# Tuning a nanobody against a DUF3347 domain-containing protein

The target is a DUF3347 domain-containing protein from Flavobacteriaceae.

Target sequence: MKYKFFIPVFFVMLAFTACKNDTKNNTPETVEVDSADDITQNATKERSAKKEKVSFNDSKMEMVYRHYINLKDALVSTNTENASVAASELITAFNNAEAADTALKAAQNIVAANDIEEQRAAFVVVTTETENLLKDNVVSGTIYKQYCPMAFNNTGASWLSGSSDIMNPYFGDKMLRCGRIEAKIE

Starting nanobody, numbered sequentially along the chain: EVQLVESGGGLVQAGGSLRLSCAASGRTFGLLVMGWFRQAPGKERTFVARILLSTGDTYYADSVKGRFTISRDNAKNTVYLQMNSLKPEDTAIYYCAARELISSRTLKDYWGQGTQVTVSS

The predicted pose of the binder on its target:
């Protein structure tokens, strides 16, 4: 079938951004491999060093947290399709945790959206509702509430992370390190 | 296992109106969102409008805001696109689309065959 051969929303996004990023993925960097490794190894090593477990008094809260983090990471990567999948998993987790209707609606809007900026706008509400569910339920580990003052035309926006490193989900690569730790949830 | 069938396309003069329909059949219970995309000759398919089936919330591309209205008739499992003040640049094949949430990890997209809309000047 002609139209099932094309998924234009996905190709349009790849055409604008992914082609440039593919060419920079160069495996052989001998000097950086010596001390800092290549970008892939550094990212894996950095993630491993920052993968401190966060545990909760309820498995439903752990599922909310896990799928929230997957959604955040998809937005950091500016990946609309992965954000939609992570948001769909988060809908199930929100339902099981009996989250407010506002949380469910925001996650549904992320799944329905075809534009990363729409997804990022709804993510503000997802972050607020996730914080409300997870506060008071952390048994061990730390969740960092991070904040970028420049998001949404300098209105500012927050997100949650299991890492103290700043990986901005509202800008992705455009301003990856924009932000600071504003609070800790322990 | 969901089928989408569009109708209502045709030839219309600039400034005119058309109403597209998309009838959904099969196991429609799990549909989260239905909407419309369009593909002009030689261009990529672009978003037009969508409606979230749980709340009725609608969203429109900037190029059609104020001229197009999406609506749903739940009794008939049908989504409509009322297109007013049509311009030659609205000429395209219009596709109905839907997204189903099958499970926590599985989304499935459905597409209609498309209906031609031609706006003459």
């Amino acid at each position: 079938m002609k139209y099932k051969f094309f998924i234009p929303v996905f190709f349009v996004m790849l055409a604008f951004t992914a082609c440039k990023n593919d060419t920079k993925n160069n495996t052989p960097e001998t000097v950086e491999v010596d001390s800092a490794d290549d970008i892939t190894q550094n990212a894996t090593k950095e993630r491993s060093a920052k993968k401190e477990k966060v545990s909760f008094n309820d498995s439903k809260m752990e599922m909310v947290y896990r799928h929230y983090i997957n959604l955040k990471d998809a937005l950091v990567s500016t990946n609309t399709e992965n954000a939609s999948v992570a948001a769909s998993e988060l809908i199930t987790a929100f339902n099981n945790a009996e989250a407010a209707d506002t949380a469910l609606k925001a996650a549904q809007n992320i799944v329905a959206a075809n534009d990363i900026e729409e997804q990022r706008a709804a993510f503000v509400v997802v972050t607020t509702e996730t914080e409300n569910l997870l506060k008071d339920n952390v048994v061990s580990g730390t969740i960092y509430k991070q904040y970028c003052p420049m998001a949404f035309n300098n209105t500012g926006a927050s997100w949650l992370s299991g890492s103290s490193d700043i990986m901005n989900p509202y800008f992705g690569d455009k301003m990856l390190r924009c932000g600071r730790i504003e609070a800790k949830i322990e | 296992e969901v089928q989408l069938v569009e109708s209502g396309g045709g030839l219309v003069q600039a400034g005119g109106s058309l109403r597209l329909s998309c009838a959904a059949s099969g196991r429609t219970f799990g549909l989260l969102v239905m909407g419309w995309f369009r593909q002009a000759p030689g261009k990529e398919r672009t978003f037009v409008a969508r409606i979230l089936l749980s709340t009725g919330d609608t969203y429109y591309a900037d190029s059609v805001k104020g001229r197009f209205t999406i609506s749903r008739d739940n009794a008939k499992n049908t989504v409509y696109l009322q297109m007013n003040s049509l311009k030659p640049e609205d000429t395209a094949i219009y596709y109905c689309a839907a997204r189903e949430l099958i499970s926590s990890r599985t989304l499935k997209d459905y597409w209609g065959q498309g209906t031609q809309v031609t706006v003459s000047s």

All structures and binding effects here are computational judgments of a predicted interface, and none was measured.

## 1. S54A + R105N

The nanobody's S54, in CDR2, hydrogen-bonded to target Q108, while its R105, in CDR3, formed a salt bridge with target E89. Predicted binding was reduced relative to the starting design, which remained the running best.

The mutant had no reliable binding pose. Alanine lacks the hydroxyl and asparagine the positive charge, so either loss could have been responsible.

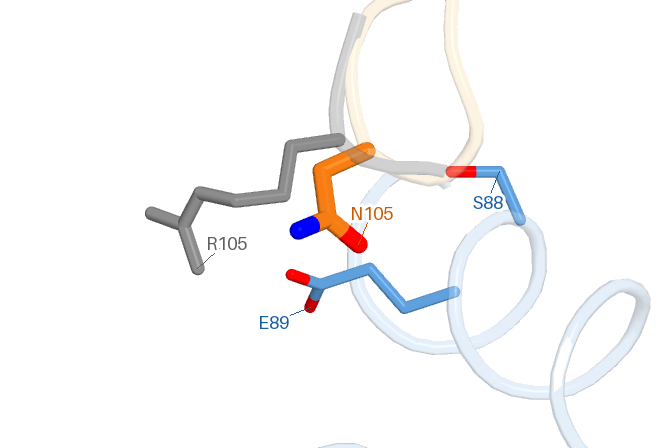
R105N overlaid on the earlier pose near target S88 and E89, with the old side chain gray, the new one orange and target residues blue. Here and below, any dashes link polar atoms that lie close in one sampled model; the text counts only contacts that most of the models share.

## 2. D57A + L101D + L107R

In CDR2, D57 paired with target K105. In CDR3, L101 grazed target S88, and L107 rested against target S84, V85 and V111. This mutant was predicted to bind more weakly.

Its position on the target was uncertain. Removing a salt bridge while bringing charges toward a partly greasy surface offered several possible explanations.

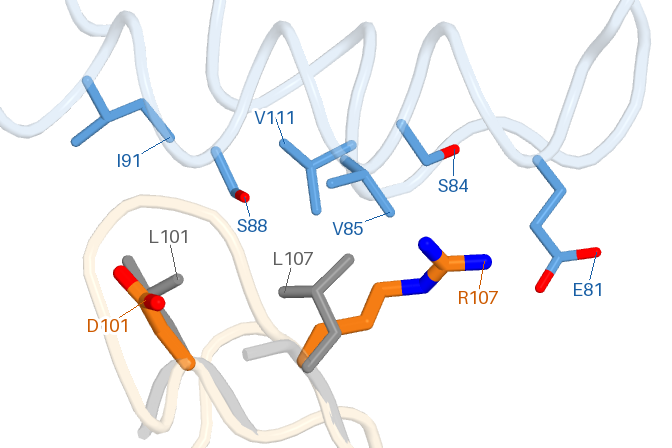
L107R and L101D overlaid on the earlier pose near target S84, V85, S88 and V111.

## 3. L52F + L101F

Two nanobody leucines became phenylalanines: L52 in CDR2, which lay against target Q108, and L101, at the edge of target S88. The predicted effect was negative.

No dependable pose emerged. Both positions stayed hydrophobic, so a rigid ring may have been too bulky at one or both.

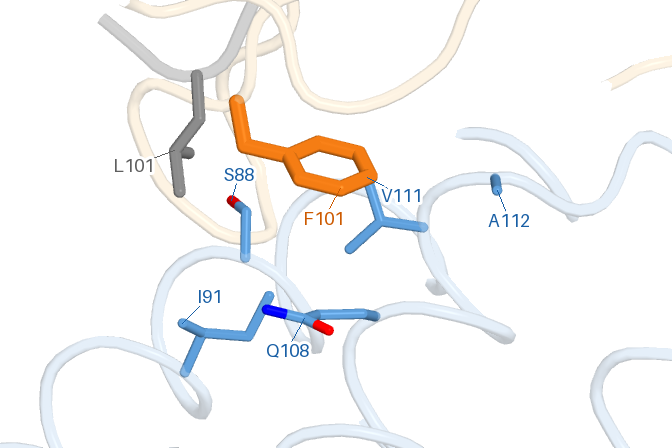
L101F overlaid on the earlier pose near target S88, I91 and V111.

## 4. R99H + S104K + L107A

All three mutations fell in CDR3. R99 hydrogen-bonded to the backbone of target V111, and L107 covered target S84, V85 and V111. S104 touched target T92 and used its backbone to hydrogen-bond with target S88 and E89. Predicted binding fell.

The mutant could not be placed with confidence. Histidine's shorter reach, lysine's bulk or alanine's smaller surface could each have loosened the loop's hold.

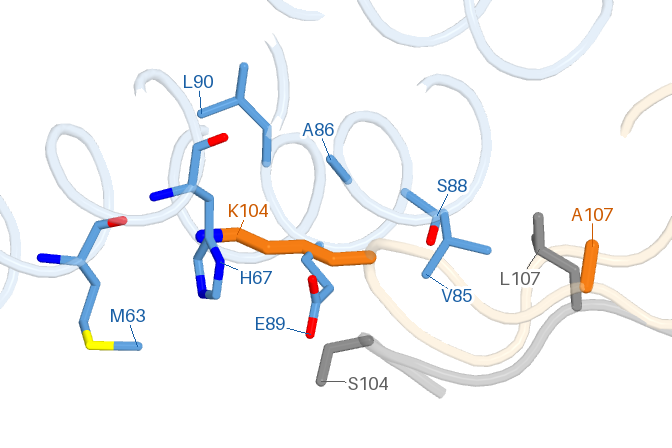
S104K and L107A overlaid on the earlier pose near target V85, S88 and E89.

## 5. Y59R + S104R

Arginines replaced CDR2's Y59, which leaned on target E118, and CDR3's S104, which sat beside target S88, E89 and T92. The pair was predicted to weaken binding.

The complex was poorly defined, even though both new positive charges were introduced near target glutamates. Fit may have mattered more than opposite charge alone.

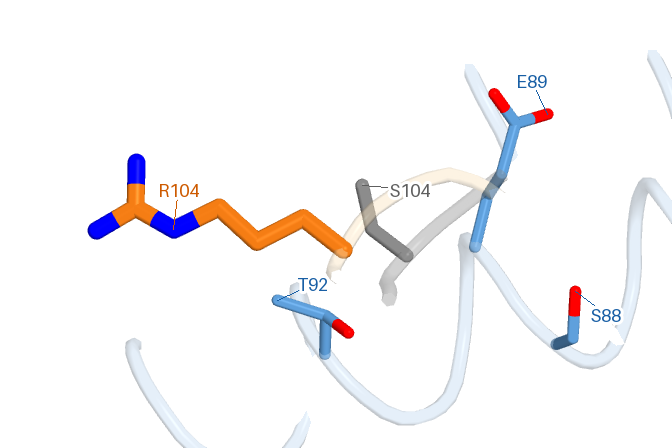
S104R overlaid on the earlier pose near target S88, E89 and T92.

## 6. Y59L

This mutant changed only the nanobody tyrosine that lay against target E118. Predicted binding was reduced.

Leucine gave no trustworthy pose. Like the arginine tried here, it lacks tyrosine's flat ring and hydroxyl, which probably suit the surface around that glutamate.

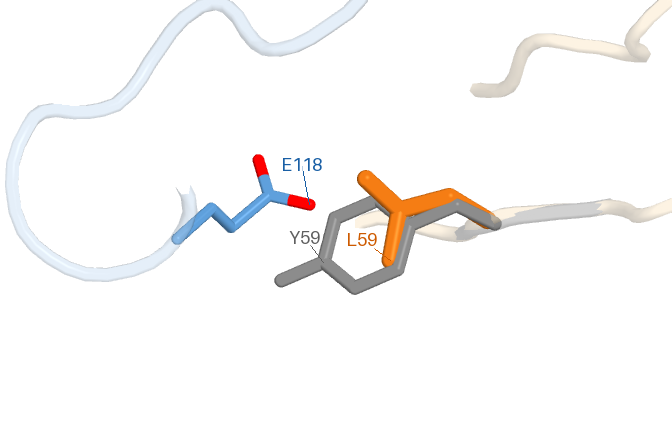
Y59L overlaid on the earlier pose beside target E118.

## 7. R99G

Glycine replaced the CDR3 arginine that hydrogen-bonded to the backbone of target V111. The predicted effect was negative, leaving the starting design as the running best.

The pose became uncertain. Glycine has no side chain to reach the target and may also have made the loop more flexible.

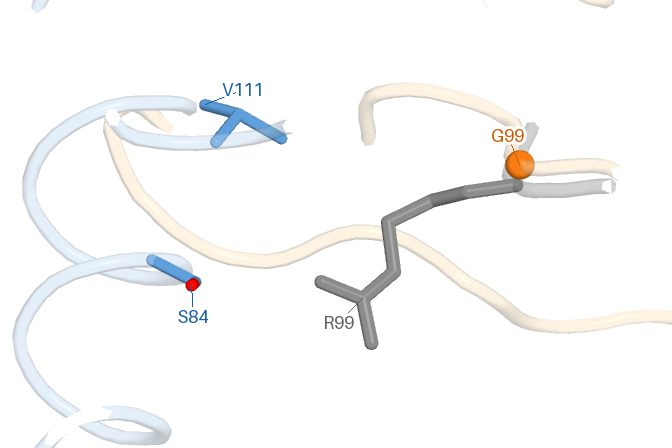
R99G overlaid on the earlier pose near target S84 and V111.

## 8. T55D

T55, in CDR2, had no persistent contact with the target. With aspartate there, the nanobody was predicted to bind much more tightly, and this mutant became the running best.

D55 formed a salt bridge with target K105, and the pose shifted. Since nanobody D57 had already paired with that lysine in the starting design, a second carboxylate probably strengthened an existing electrostatic anchor.

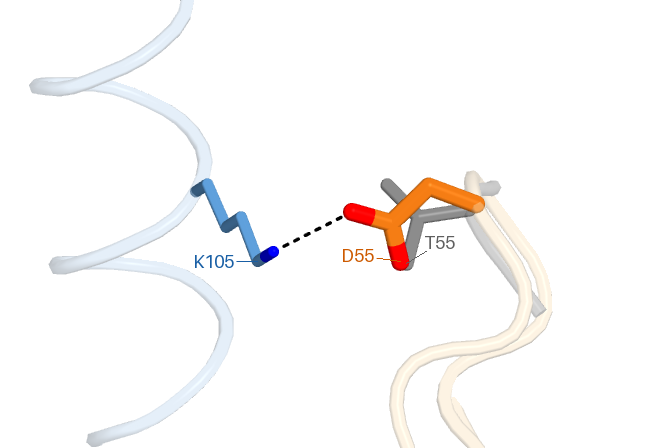
T55D beside target K105.

## 9. L32G + D109E

On the T55D background, CDR1's L32 pressed against target Q108 and V111, and CDR3's D109 touched target F6. Mutating both greatly reduced predicted binding.

No convincing pose remained. Stripping away leucine's hydrophobic contact seems the more drastic change, but the longer acid was never tested separately.

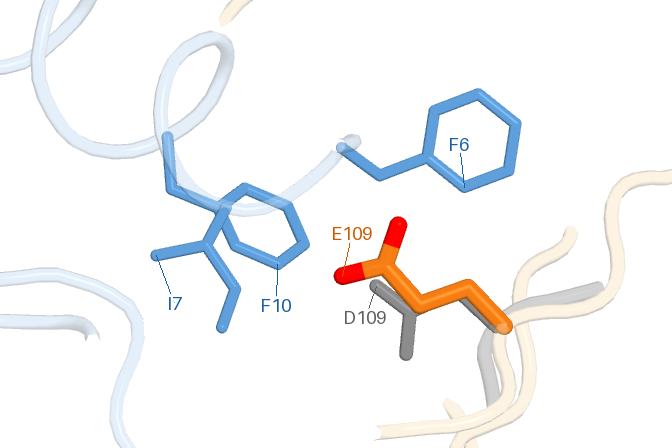
D109E overlaid on the earlier pose near target F6, I7 and F10.

## 10. R105F

Nanobody R105 lay along target E89 and formed a salt bridge with it. The phenylalanine mutant was predicted to bind far more weakly.

Its docking was unreliable. A nonpolar ring offers bulk but neither a charge nor a hydrogen-bond donor, which likely made it a poor partner for glutamate.

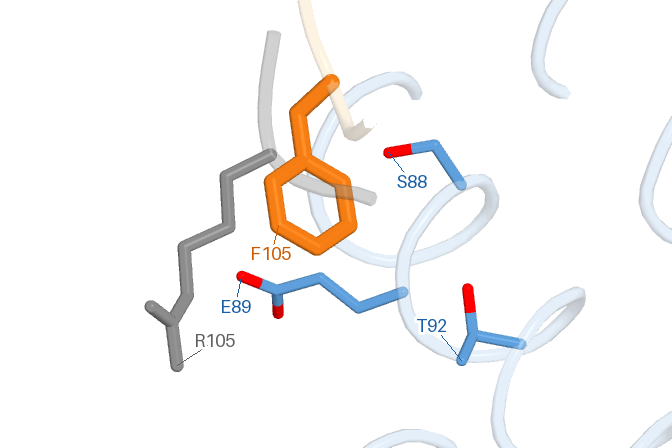
R105F near target S88, E89 and T92.

## 11. R50L + Y59R

In CDR2, R50 touched target A112 and A113, hydrogen-bonded to target N114 and formed a salt bridge with target E118. Y59 also contacted that glutamate. The predicted effect was strongly negative.

The mutant found no well-defined pose. An arginine at nanobody position 59 apparently could not make up for replacing both of these partners of target E118.

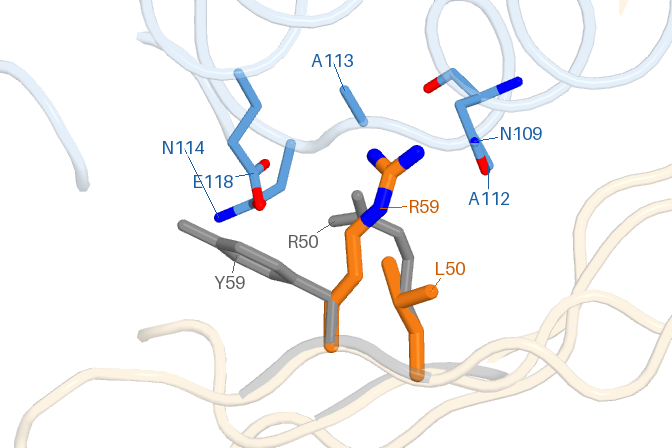
R50L and Y59R overlaid on the earlier pose near target A112, A113, N114 and E118.

## 12. R50S

Here nanobody R50 alone was replaced, with its links to target A112, A113, N114 and E118. Predicted binding dropped sharply, and T55D stayed the running best.

The pose was again doubtful, although nanobody Y59 was intact. Serine is short and, like leucine, uncharged, suggesting that this position needs arginine's reach and positive charge.

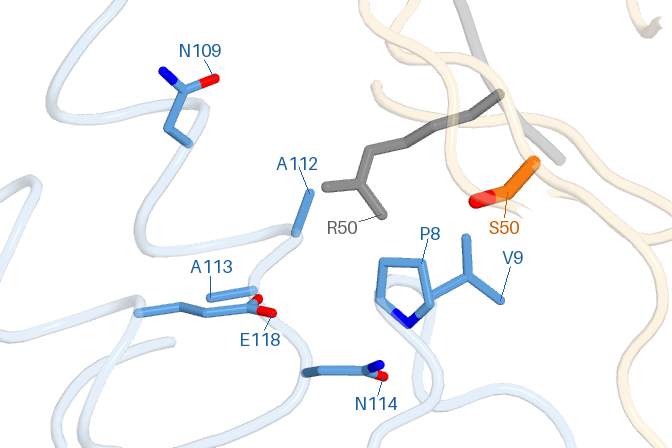
R50S near target A112, A113, N114 and E118.

## 13. L31I + S104P + L107I

CDR1's L31 had no lasting target contact. In CDR3, S104 made backbone hydrogen bonds to target S88 and E89 and touched target E89 and T92, while L107 contacted target S84 and V111. Predicted binding improved, and all three mutations joined T55D in the running best.

The pose shifted. Nanobody I31 stayed clear of the target, P104 kept serine's contacts, and I107 settled against target S84, V85 and S88. Proline may have stiffened the loop, and isoleucine may have fitted the helix better, but neither was tested alone.

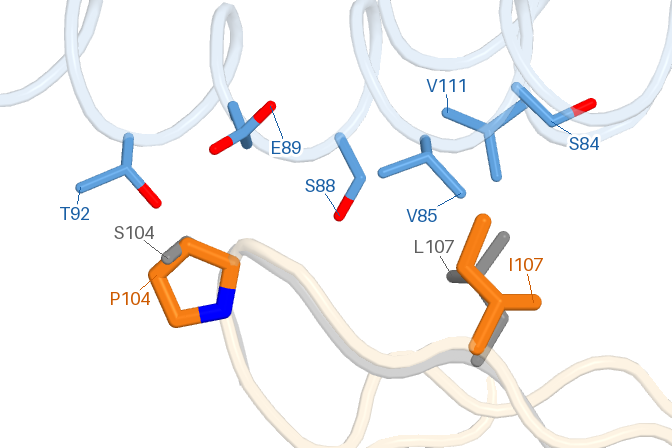
S104P and L107I near target S84, V85, S88, E89 and T92.

## 14. R105S

In the running best, nanobody R105 still rested on target E89, though without a salt bridge. Serine here was predicted to weaken binding greatly.

The mutant lacked a credible pose. Arginine therefore seemed to matter even without a close ion pair, perhaps through its long contact surface and longer-range attraction.

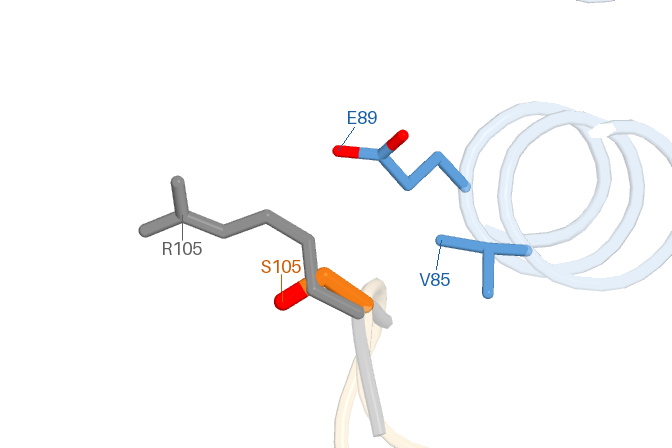
R105S overlaid on the earlier pose near target V85 and E89.

## 15. L101I + T106I

In CDR3, L101 only brushed target S88, I91 and V111, and T106 made no consistent contact. The predicted effect of the two isoleucines was positive, and both were carried into the running best.

Nanobody I101 made firmer contact with target V111, while I106 stayed off the target. Nanobody P104 lost its hydrogen bond to the backbone of target E89. Better hydrophobic packing may have outweighed that loss, though an indirect effect of I106 on the loop is also possible.

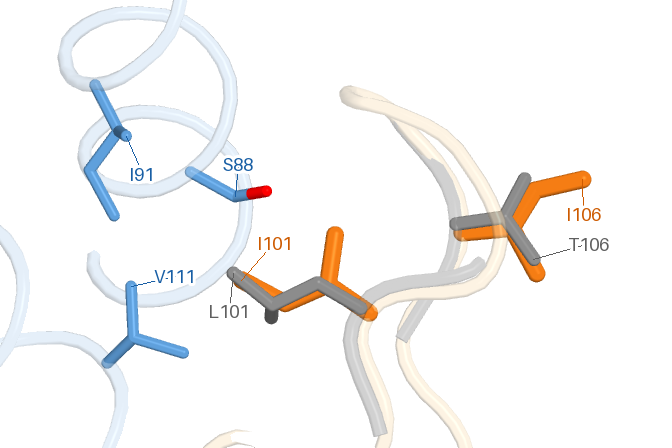
L101I and T106I near target S88, I91 and V111.

## 16. I101V + R105H

Nanobody I101 sat against target V111, and R105 was once more salt-bridged to target E89. Shortening both reduced predicted binding.

Nanobody V101 only skimmed target S88 and V111. H105 still touched target E89 but offered a hydrogen bond in place of the salt bridge. Valine is one carbon smaller than isoleucine and histidine is mostly neutral, so both contacts plausibly suffered.

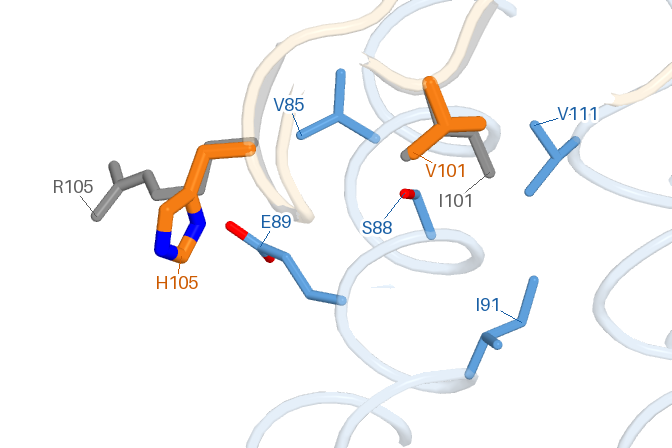
R105H and I101V near target S88, E89 and V111.

## 17. L52K + R99S + P104D

Nanobody L52 now lay against target K105. R99 touched target V111 and hydrogen-bonded to its backbone, while P104 hydrogen-bonded to target S88 and touched target E89. This mutant was predicted to bind much more weakly and was set aside.

No reliable pose was found. It put a lysine by target K105 and an aspartate by target E89, so like-charge repulsion may have compounded the loss of arginine's hydrogen bond.

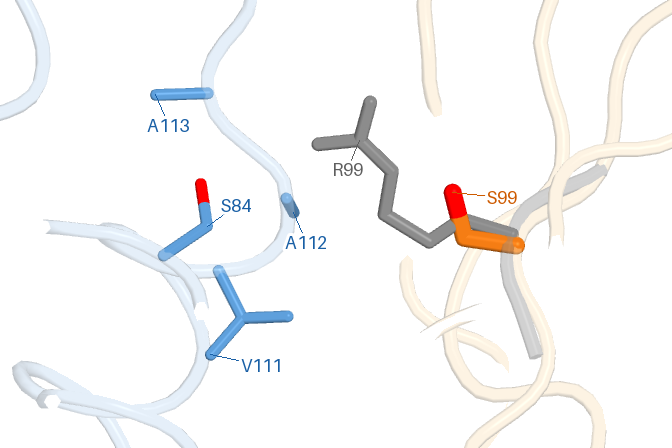
R99S overlaid on the earlier pose near target V111 and A112.

## The final design

The best design overall was mutant 15, carrying L31I + T55D + L101I + S104P + T106I + L107I. It had a confidently modelled interface and was predicted to bind much more tightly than the starting nanobody.

Final sequence: EVQLVESGGGLVQAGGSLRLSCAASGRTFGILVMGWFRQAPGKERTFVARILLSDGDTYYADSVKGRFTISRDNAKNTVYLQMNSLKPEDTAIYYCAAREIISPRIIKDYWGQGTQVTVSS

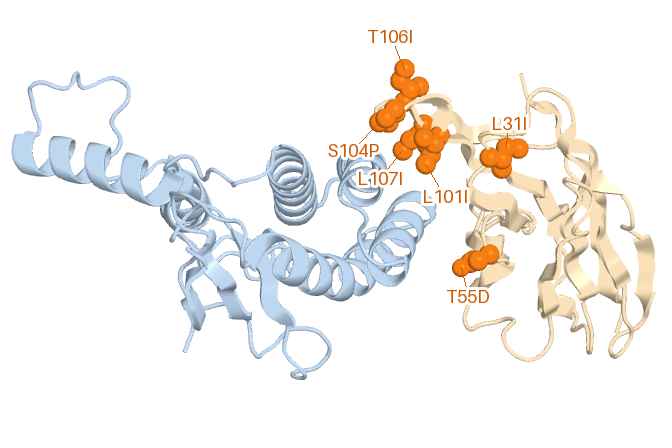
The whole final complex, with the target pale blue, the nanobody pale orange and the side chains that differ from the start as orange spheres.

## What this target wants from a binder

The predictions favor complementary charges at three points on a mostly helical surface. Target K105 favors acids at nanobody positions 55 and 57, with D55 giving the only predicted gain traced to a single mutation. Target E118 favors nanobody R50, alongside Y59, whose tyrosine both touched and hydrogen-bonded to it in the final design. Target E89 favors nanobody R105.

Between these anchors, the predictions favor aliphatic side chains: nanobody L32 and I101 on target V111, V33 on target A112, L52 along target K105, and I107 on target S84, V85 and S88. Hydrogen bonds ran from nanobody R99 to the backbone of target V111, from S54 to target Q108, and from the backbone of a compact P104 to target S88. Framework F37 and F47 rested against N114 in a target loop.

The clearest changes to avoid are replacements of nanobody R50, Y59, R99 or R105, each of which reduced predicted binding on its own. More tentatively, because the evidence came from combined mutations, the predictions disfavor aromatic rings at nanobody positions 52 and 101, charges at 52, 101, 104 and 107, and smaller side chains at 32, 101 and 107.